The target is a nuclear transport factor 2 family protein from Shewanella: MVALPRVIQQYFKAVNQRDMSLFNTCMAADIQVQDEGETHQGIANVQAWQQASIARYQHRCHGISWRQQQTLWYVDTVVTGEFSASPLTLTIVFTLAQQLITQMEFR

Our starting binder is a nanobody, numbered straight along its chain: QVQLQESGGGLVQAGGSLRLSCAASGGTSSILIMGWFRQAPGKEREFVAASLRNVDYTYYADSVRGRFTISRDNAKNTVYLEMNSLKPEDTAVYYCAAKVRVRTPSGDYKLKYFWGQGTQVTVSS

All the structures and outcomes here are computed predictions, and none has been measured in an experiment.

Our first candidate changes the binder's isoleucine 33 to threonine and tyrosine 59 to aspartate. Ile33, in the CDR1 loop, rests on the target's Ile64, while Tyr59, in CDR2, lies against the target's Thr80 and Pro87 and hydrogen-bonds to its Ser86. In terms of predicted binding, the pair makes the nanobody far inferior to the start, which we keep. The model can no longer place the binder reliably, perhaps because both replacements trade nonpolar surface for small polar groups.

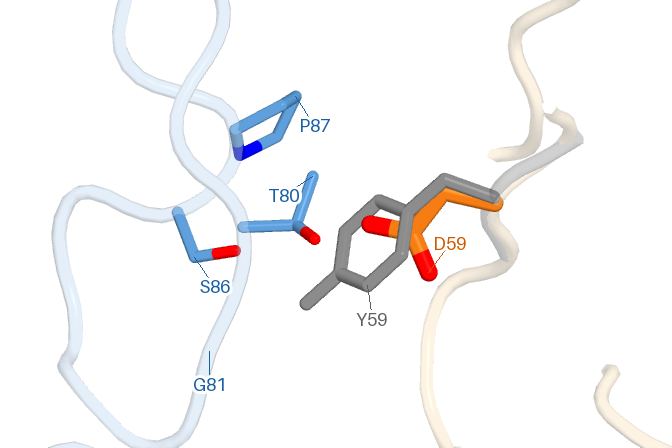
Tyrosine 59 to aspartate is overlaid on the earlier pose, with the old side chain gray, the new one orange, and target Thr80, Gly81, Ser86 and Pro87 blue. In every panel, a dashed line is a polar contact in that particular model; only those that persist from model to model count as bonds in the text.

In CDR3, we take lysine 99 to leucine and aspartate 108 to threonine. Lys99 hydrogen-bonds to the target's Thr89, and Asp108 has no lasting contact. The predicted effect is that binding gets stronger, so this becomes the best design so far. Leu99 just grazes the target's Ile64 and Thr89, and Thr108 finds no steady partner. Shedding charge may lower the cost of displacing water, but we cannot credit either replacement alone.

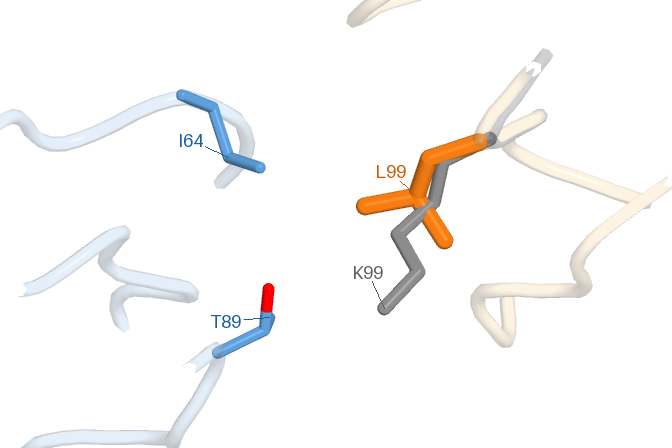
Lysine 99 to leucine appears beside target Ile64 and Thr89.

On that new background come leucine 32 to glycine and tyrosine 57 to serine. Leu32, in CDR1, leans on the target's Ile64. Tyr57, in CDR2, covers the target's His62 and Thr80, hydrogen-bonding to the latter. Given these replacements, the model would expect greatly diminished binding, and neither is kept. No dependable arrangement emerges, plausibly because two large contact surfaces have gone.

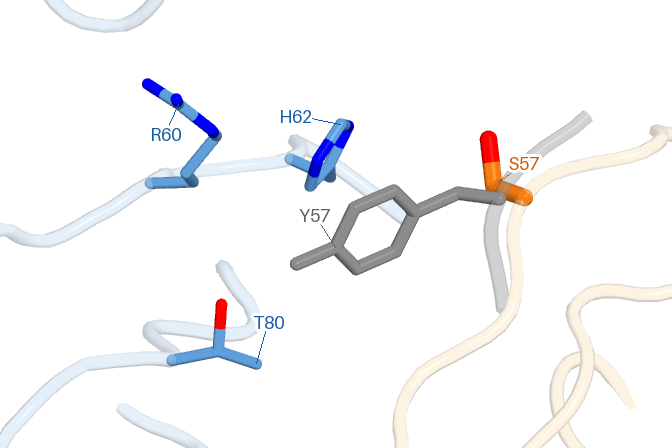
Tyrosine 57 to serine is laid onto the earlier pose, near target Arg60, His62 and Thr80.

Now consider leucine 32 to lysine with tyrosine 59 to lysine. The leucine meets the target's Ile64, and the tyrosine its Thr80, Ser86 and Pro87. With this pair, predicted affinity falls steeply, so we set it aside. The binder has no convincing position, and I suspect that flexible, charged side chains are poor partners for the isoleucine and proline opposite.

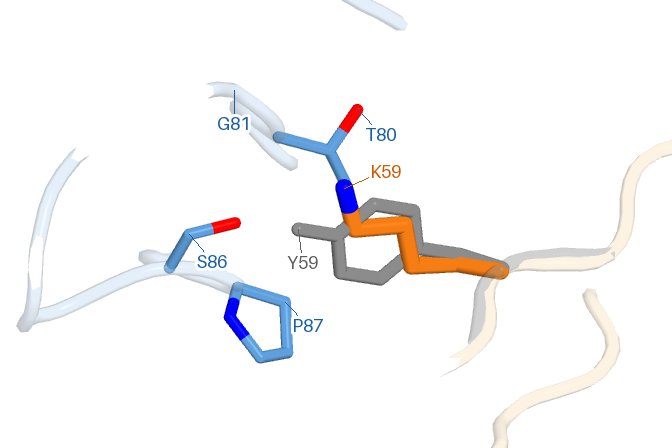
Tyrosine 59 to lysine is superimposed on the earlier pose, with target Thr80, Gly81, Ser86 and Pro87.

Leucine 32 to valine and isoleucine 33 to glutamine alter two neighbours that both sit on the target's Ile64. As a binder, this candidate is predicted to be far inferior to the best design so far. Both new side chains only brush that isoleucine, with Gln33 also skimming the target's Val78, and the nanobody shifts. Its framework Phe37 and Phe47 gain contacts, but Tyr57 moves its hydrogen bond from the target's Thr80 to His62, and Tyr59 leaves that threonine. The CDR1 pair may therefore help hold CDR2 in register.

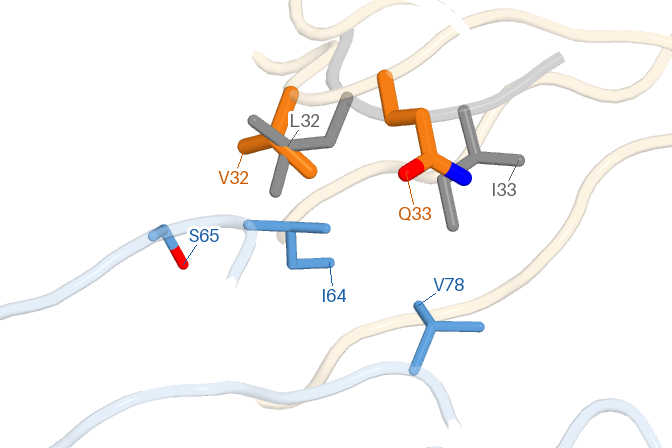
Leucine 32 to valine and isoleucine 33 to glutamine are shown with target Ile64, Ser65 and Val78.

Next we change arginine 53 to tryptophan in CDR2 and arginine 103 to proline in CDR3. Neither arginine touches the target consistently. The predicted effect is stronger binding, and we carry both forward. The new residues also lack steady contacts, although the binder's Arg101 gains a hydrogen bond to the target's Ser65. Proline might restrict the loop to a useful shape, but contacts at the replaced positions do not explain the gain.

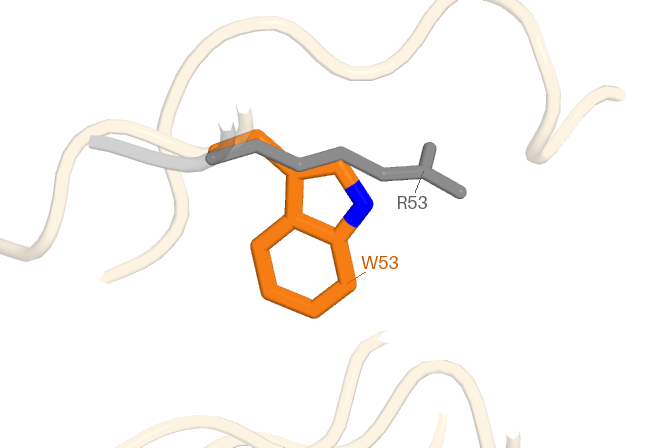
Arginine 53 to tryptophan has no target residue near enough to be drawn.

Take tyrosine 57 to asparagine together with leucine 111 to tyrosine. Tyr57 lies on the target's His62 and hydrogen-bonds to its Thr80, while Leu111, in CDR3, rests against its Asp76. Here the model would expect sharply diminished binding, so we keep neither. It finds no trustworthy pose. Asparagine may be too short to do the tyrosine's two jobs, and a ring may fit badly at position 111.

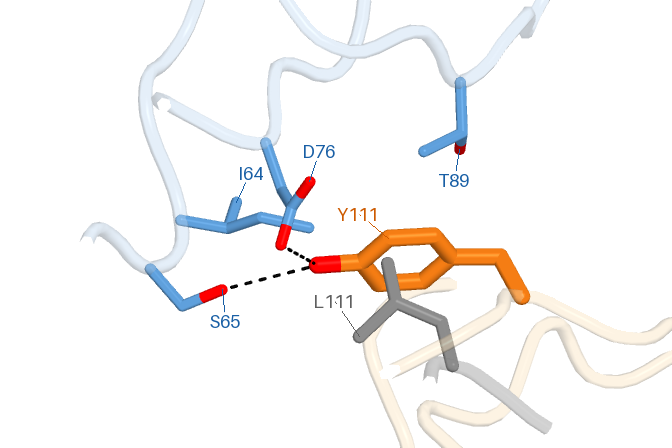
Leucine 111 to tyrosine appears with target Ile64, Ser65, Asp76 and Thr89.

What about tyrosine 59 to leucine and arginine 101 to tyrosine? Tyr59 spans the target's Thr80, Ser86 and Pro87, and Arg101, in CDR3, hydrogen-bonds to its Ser65. With these replacements, computed affinity falls a long way, and the candidate is dropped. Its placement is uncertain. Leucine is nonpolar but cannot reproduce Tyr59's hydrogen bond to that Ser86, and the arginine's bond may be lost too.

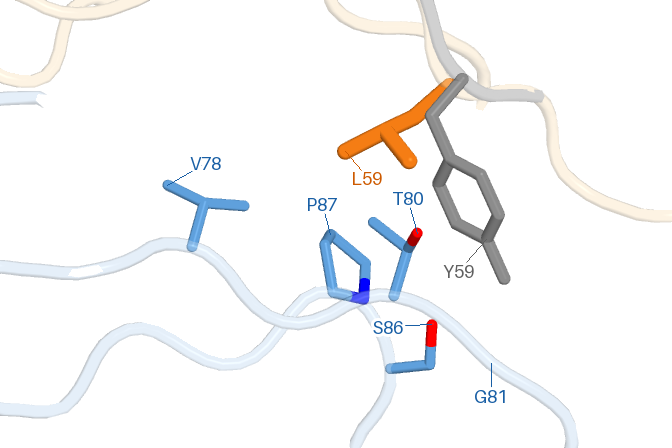
Tyrosine 59 to leucine is overlaid on the earlier pose, among target Val78, Thr80, Gly81, Ser86 and Pro87.

Another candidate combines leucine 52 to valine with leucine 111 to histidine. Leu52, in CDR2, bridges the target's His62 and Ile64, and Leu111 meets its Asp76. For modelled binding, this leaves us far below the best design so far. The model settles on no clear complex. Valine's shorter reach could open a gap, or histidine's polar ring could be a poor substitute for leucine.

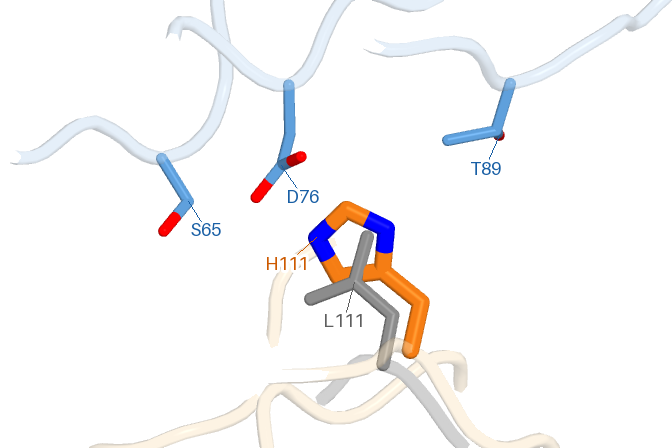
Leucine 111 to histidine is laid onto the earlier pose, beside target Ser65, Asp76 and Thr89.

We then pair tyrosine 57 to glutamine with arginine 101 to tyrosine. The original tyrosine engages the target's His62 and Thr80, and the arginine its Ser65. The expected effect is much weaker binding, so neither stays. There is no reliable pose to inspect. Glutamine can form hydrogen bonds, which hints that the ring at 57 matters too, although position 101 could share the blame.

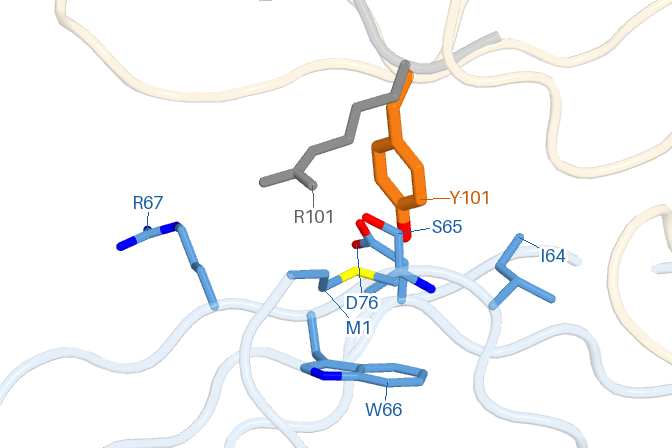
Arginine 101 to tyrosine is superimposed on the earlier pose, with target Met1, Ile64, Ser65, Trp66, Arg67 and Asp76.

Now we have valine 55 to isoleucine and leucine 111 to tyrosine. Val55, in CDR2, lightly touches the target's His62, while Leu111 sits against its Asp76. Given this pair, the model would expect greatly diminished binding, and we discard it. The binder cannot be placed with confidence. Since the change at 55 is modest, suspicion falls on the ring at 111, though nothing isolates it.

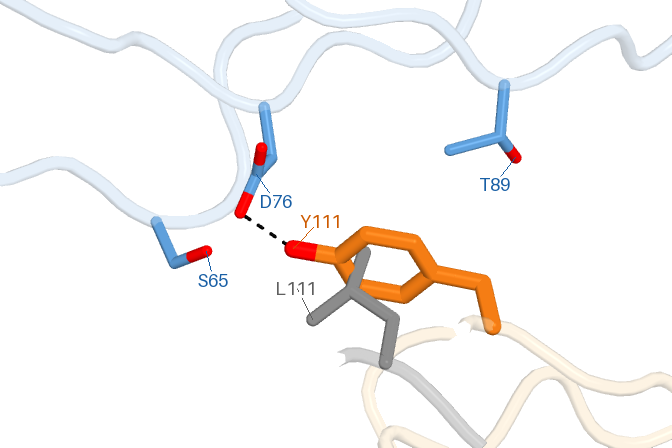
Leucine 111 to tyrosine is shown near target Ser65, Asp76 and Thr89.

Serine 30 to glycine, in CDR1, comes with leucine 99 to lysine. Ser30 has no regular partner, and Leu99 grazes the target's Ile64 and Thr89. With these replacements, predicted affinity stays about where it was, and the best design so far stands. Lys99 recovers its hydrogen bond to that threonine, while the binder's Leu32 loses contact with the target's Ser65. These may cancel, and the result suggests that leucine 99 was not the main source of our earlier gain.

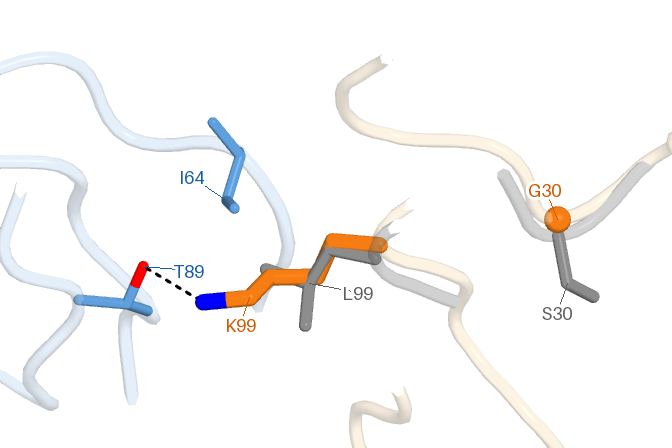
Leucine 99 to lysine and serine 30 to glycine appear with target Ile64 and Thr89.

Within CDR3, we try leucine 99 to asparagine and leucine 111 to alanine. The first leucine brushes the target's Ile64 and Thr89, and the second leans on its Asp76. In binding terms, the result is predicted to be inferior to the best design so far. Asn99 hydrogen-bonds to the target's Thr89, Ala111 touches the same residue, and the nanobody shifts. Its Ile33 leaves the target's Ile64 for Pro87, and its Val55 moves onto Ile64. Smaller side chains apparently let it slide into a less favorable position.

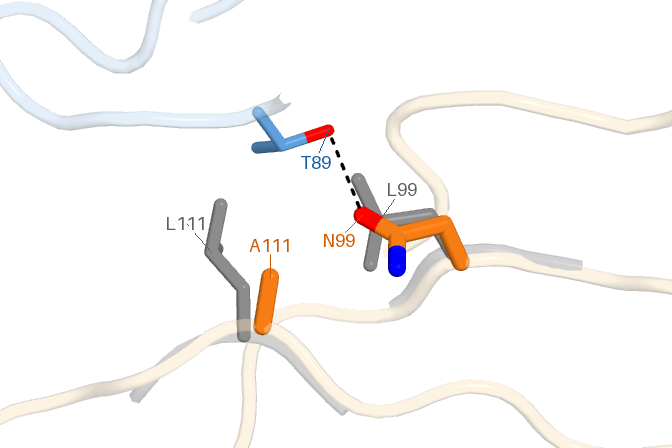
Leucine 111 to alanine and leucine 99 to asparagine are shown by target Thr89, with the old binder laid onto the new pose.

In the same loop come valine 100 to alanine and threonine 108 to glutamate, at positions with no persistent target contact. The computed effect is that binding gets weaker, so we pass over both. Neither new residue engages the target steadily, although the binder's Arg101 now rests against the target's Ser65. The contacts leave this loss unexplained.

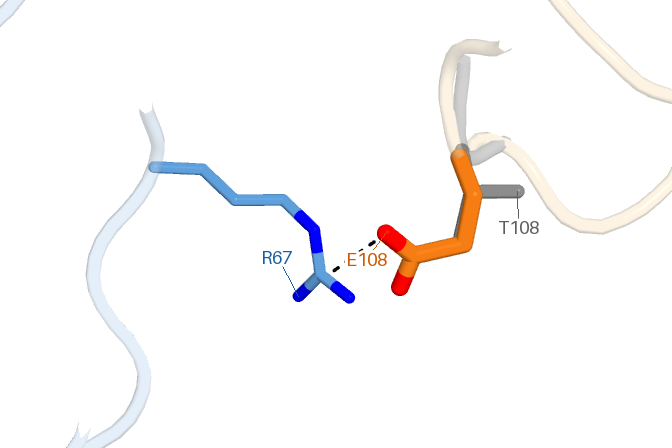
Threonine 108 to glutamate appears near target Arg67.

Next are isoleucine 33 to valine and valine 102 to isoleucine. Ile33 lies against the target's Ile64 and Val78, while Val102, in CDR3, has no stable contact. Given these replacements, the model would expect improved binding, and this becomes the best design so far. Val33 touches the same two residues more lightly, and Ile102 gains no partner. A smaller nonpolar group may ease the fit, or position 102 may support its loop.

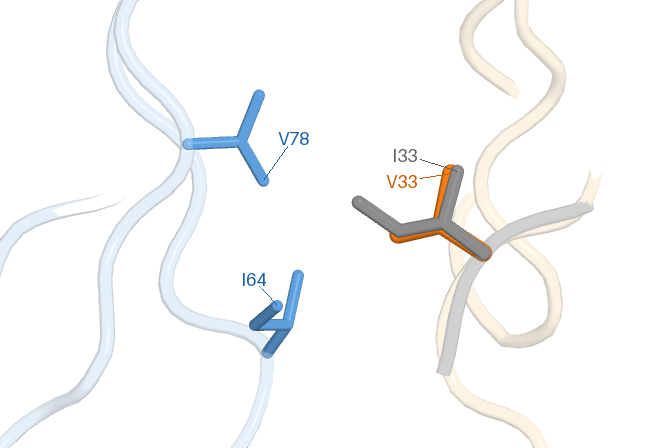
Isoleucine 33 to valine is shown beside target Ile64 and Val78.

From there, we change valine 55 to proline and threonine 108 to isoleucine. Val55 skims the target's His62, and Thr108 now rests on its Arg67. With this pair, modelled affinity falls sharply, and neither is retained. Pro55 sits more fully on the histidine and Ile108 keeps the arginine contact, but the binder's Tyr57 loses its hydrogen bond to the target's Thr80. Proline may bend CDR2 enough to misalign that tyrosine.

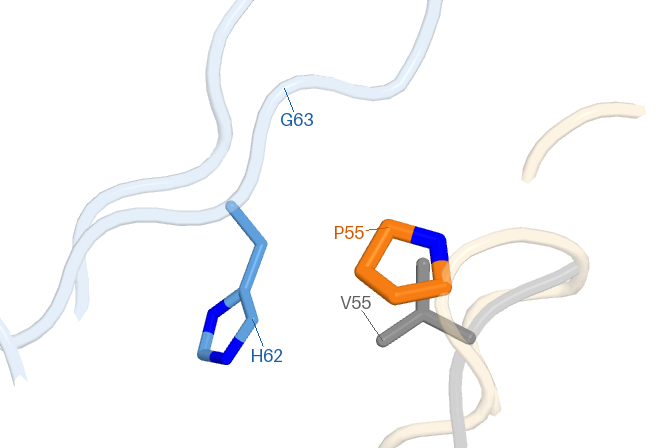
Valine 55 to proline appears with target His62 and Gly63.

Consider tyrosine 59 to methionine with tyrosine 113 to leucine. Tyr59 covers the target's Thr80, Ser86 and Pro87, hydrogen-bonding to Ser86 and the backbone of Gly81. Tyr113, in CDR3, just reaches the target's Thr89. The pair is expected to make the binder inferior to the best design so far. Met59 lies on the target's Val78, Thr80 and Pro87, while Leu113 loses touch. Methionine seems to preserve nonpolar contact, but the missing hydrogen bonds probably carry a cost.

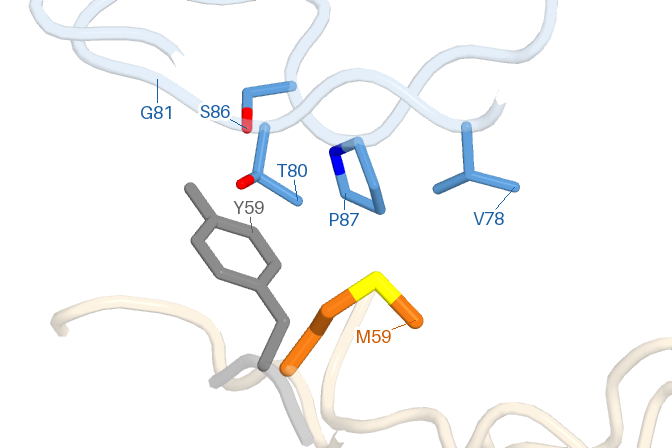
Tyrosine 59 to methionine is shown among target Val78, Thr80, Gly81, Ser86 and Pro87.

Now take valine 33 to tyrosine and threonine 108 to glutamate. Val33 brushes the target's Ile64 and Val78, and Thr108 meets its Arg67. The predicted effect is far weaker binding, so we leave both behind. No credible pose appears. Tyrosine may crowd a space suited to valine, and glutamate may add its own penalty.

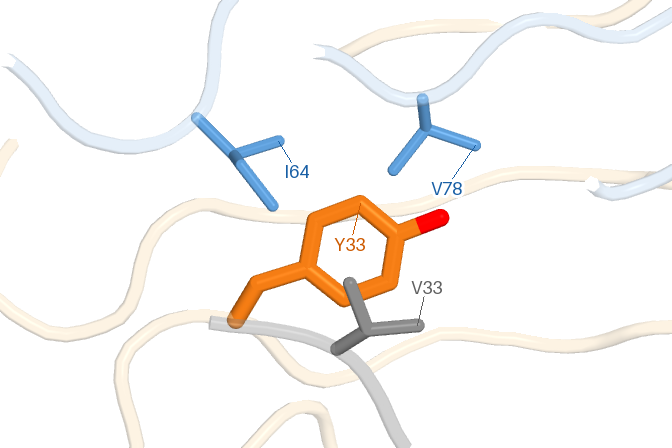
Valine 33 to tyrosine appears beside target Ile64 and Val78.

Leucine 99 to lysine is then combined with threonine 108 to glutamate. Leu99 lightly contacts the target's Ile64 and Thr89, and Thr108 lies against its Arg67. With these replacements, predicted affinity falls steeply, and neither is kept. The model cannot position the binder securely. Because lysine was tolerated earlier, glutamate or the combination is the likelier cause, even though you might expect an acid to suit a nearby arginine.

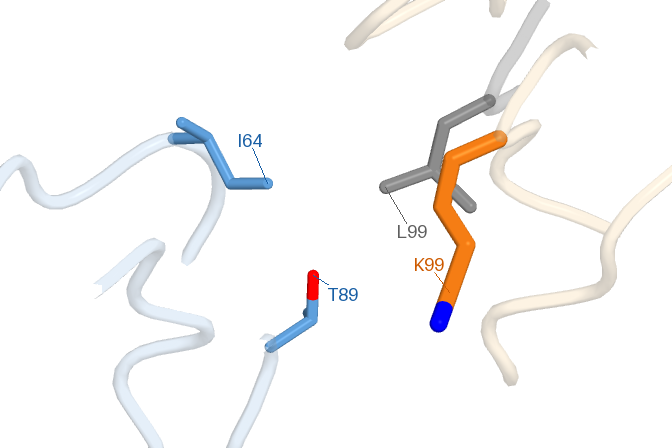
Leucine 99 to lysine is shown with target Ile64 and Thr89.

The best design overall carries Val33, Trp53, Leu99, Ile102, Pro103 and Thr108. Its interface is modelled with confidence, and it is predicted to bind far better than the start.

Here is its sequence: QVQLQESGGGLVQAGGSLRLSCAASGGTSSILVMGWFRQAPGKEREFVAASLWNVDYTYYADSVRGRFTISRDNAKNTVYLEMNSLKPEDTAVYYCAALVRIPTPSGTYKLKYFWGQGTQVTVSS

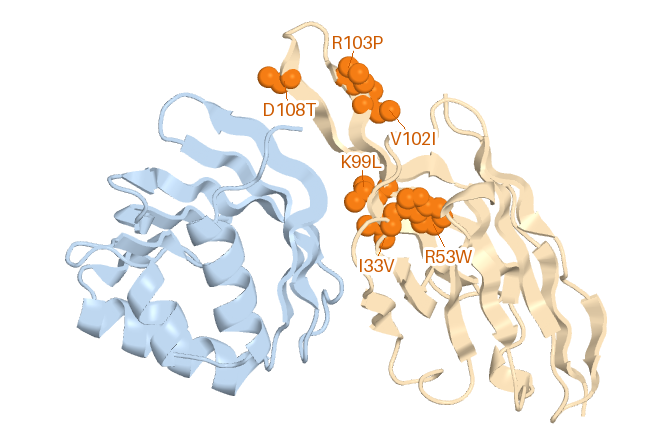
The whole final complex shows the target in pale blue, the binder in pale orange, and side chains that differ from the start as orange spheres.

So what does this target want? Every replacement came with a partner, so single-position preferences remain inferences. The predictions favor two CDR2 tyrosines, each supplying a ring and a hydrogen-bonding group: Tyr57 against the target's His62 and Thr80, and Tyr59 against its Thr80, Gly81, Ser86 and Pro87. The binder's framework Phe47 also covers that proline. Around the target's Ile64 and Val78, they favor aliphatic side chains, with leucines at binder positions 32 and 52 and a compact valine at 33. In CDR3, they favor Leu111 against the target's Asp76, an uncharged threonine at 108 beside its Arg67, and retaining Arg101, which ends up against its Met1. Position 99 appears able to take leucine or lysine.

The predictions argue against replacing either CDR2 tyrosine, making binder positions 32 or 33 polar, putting a ring at 33 or 111, introducing proline at 55, or placing an acid at 108.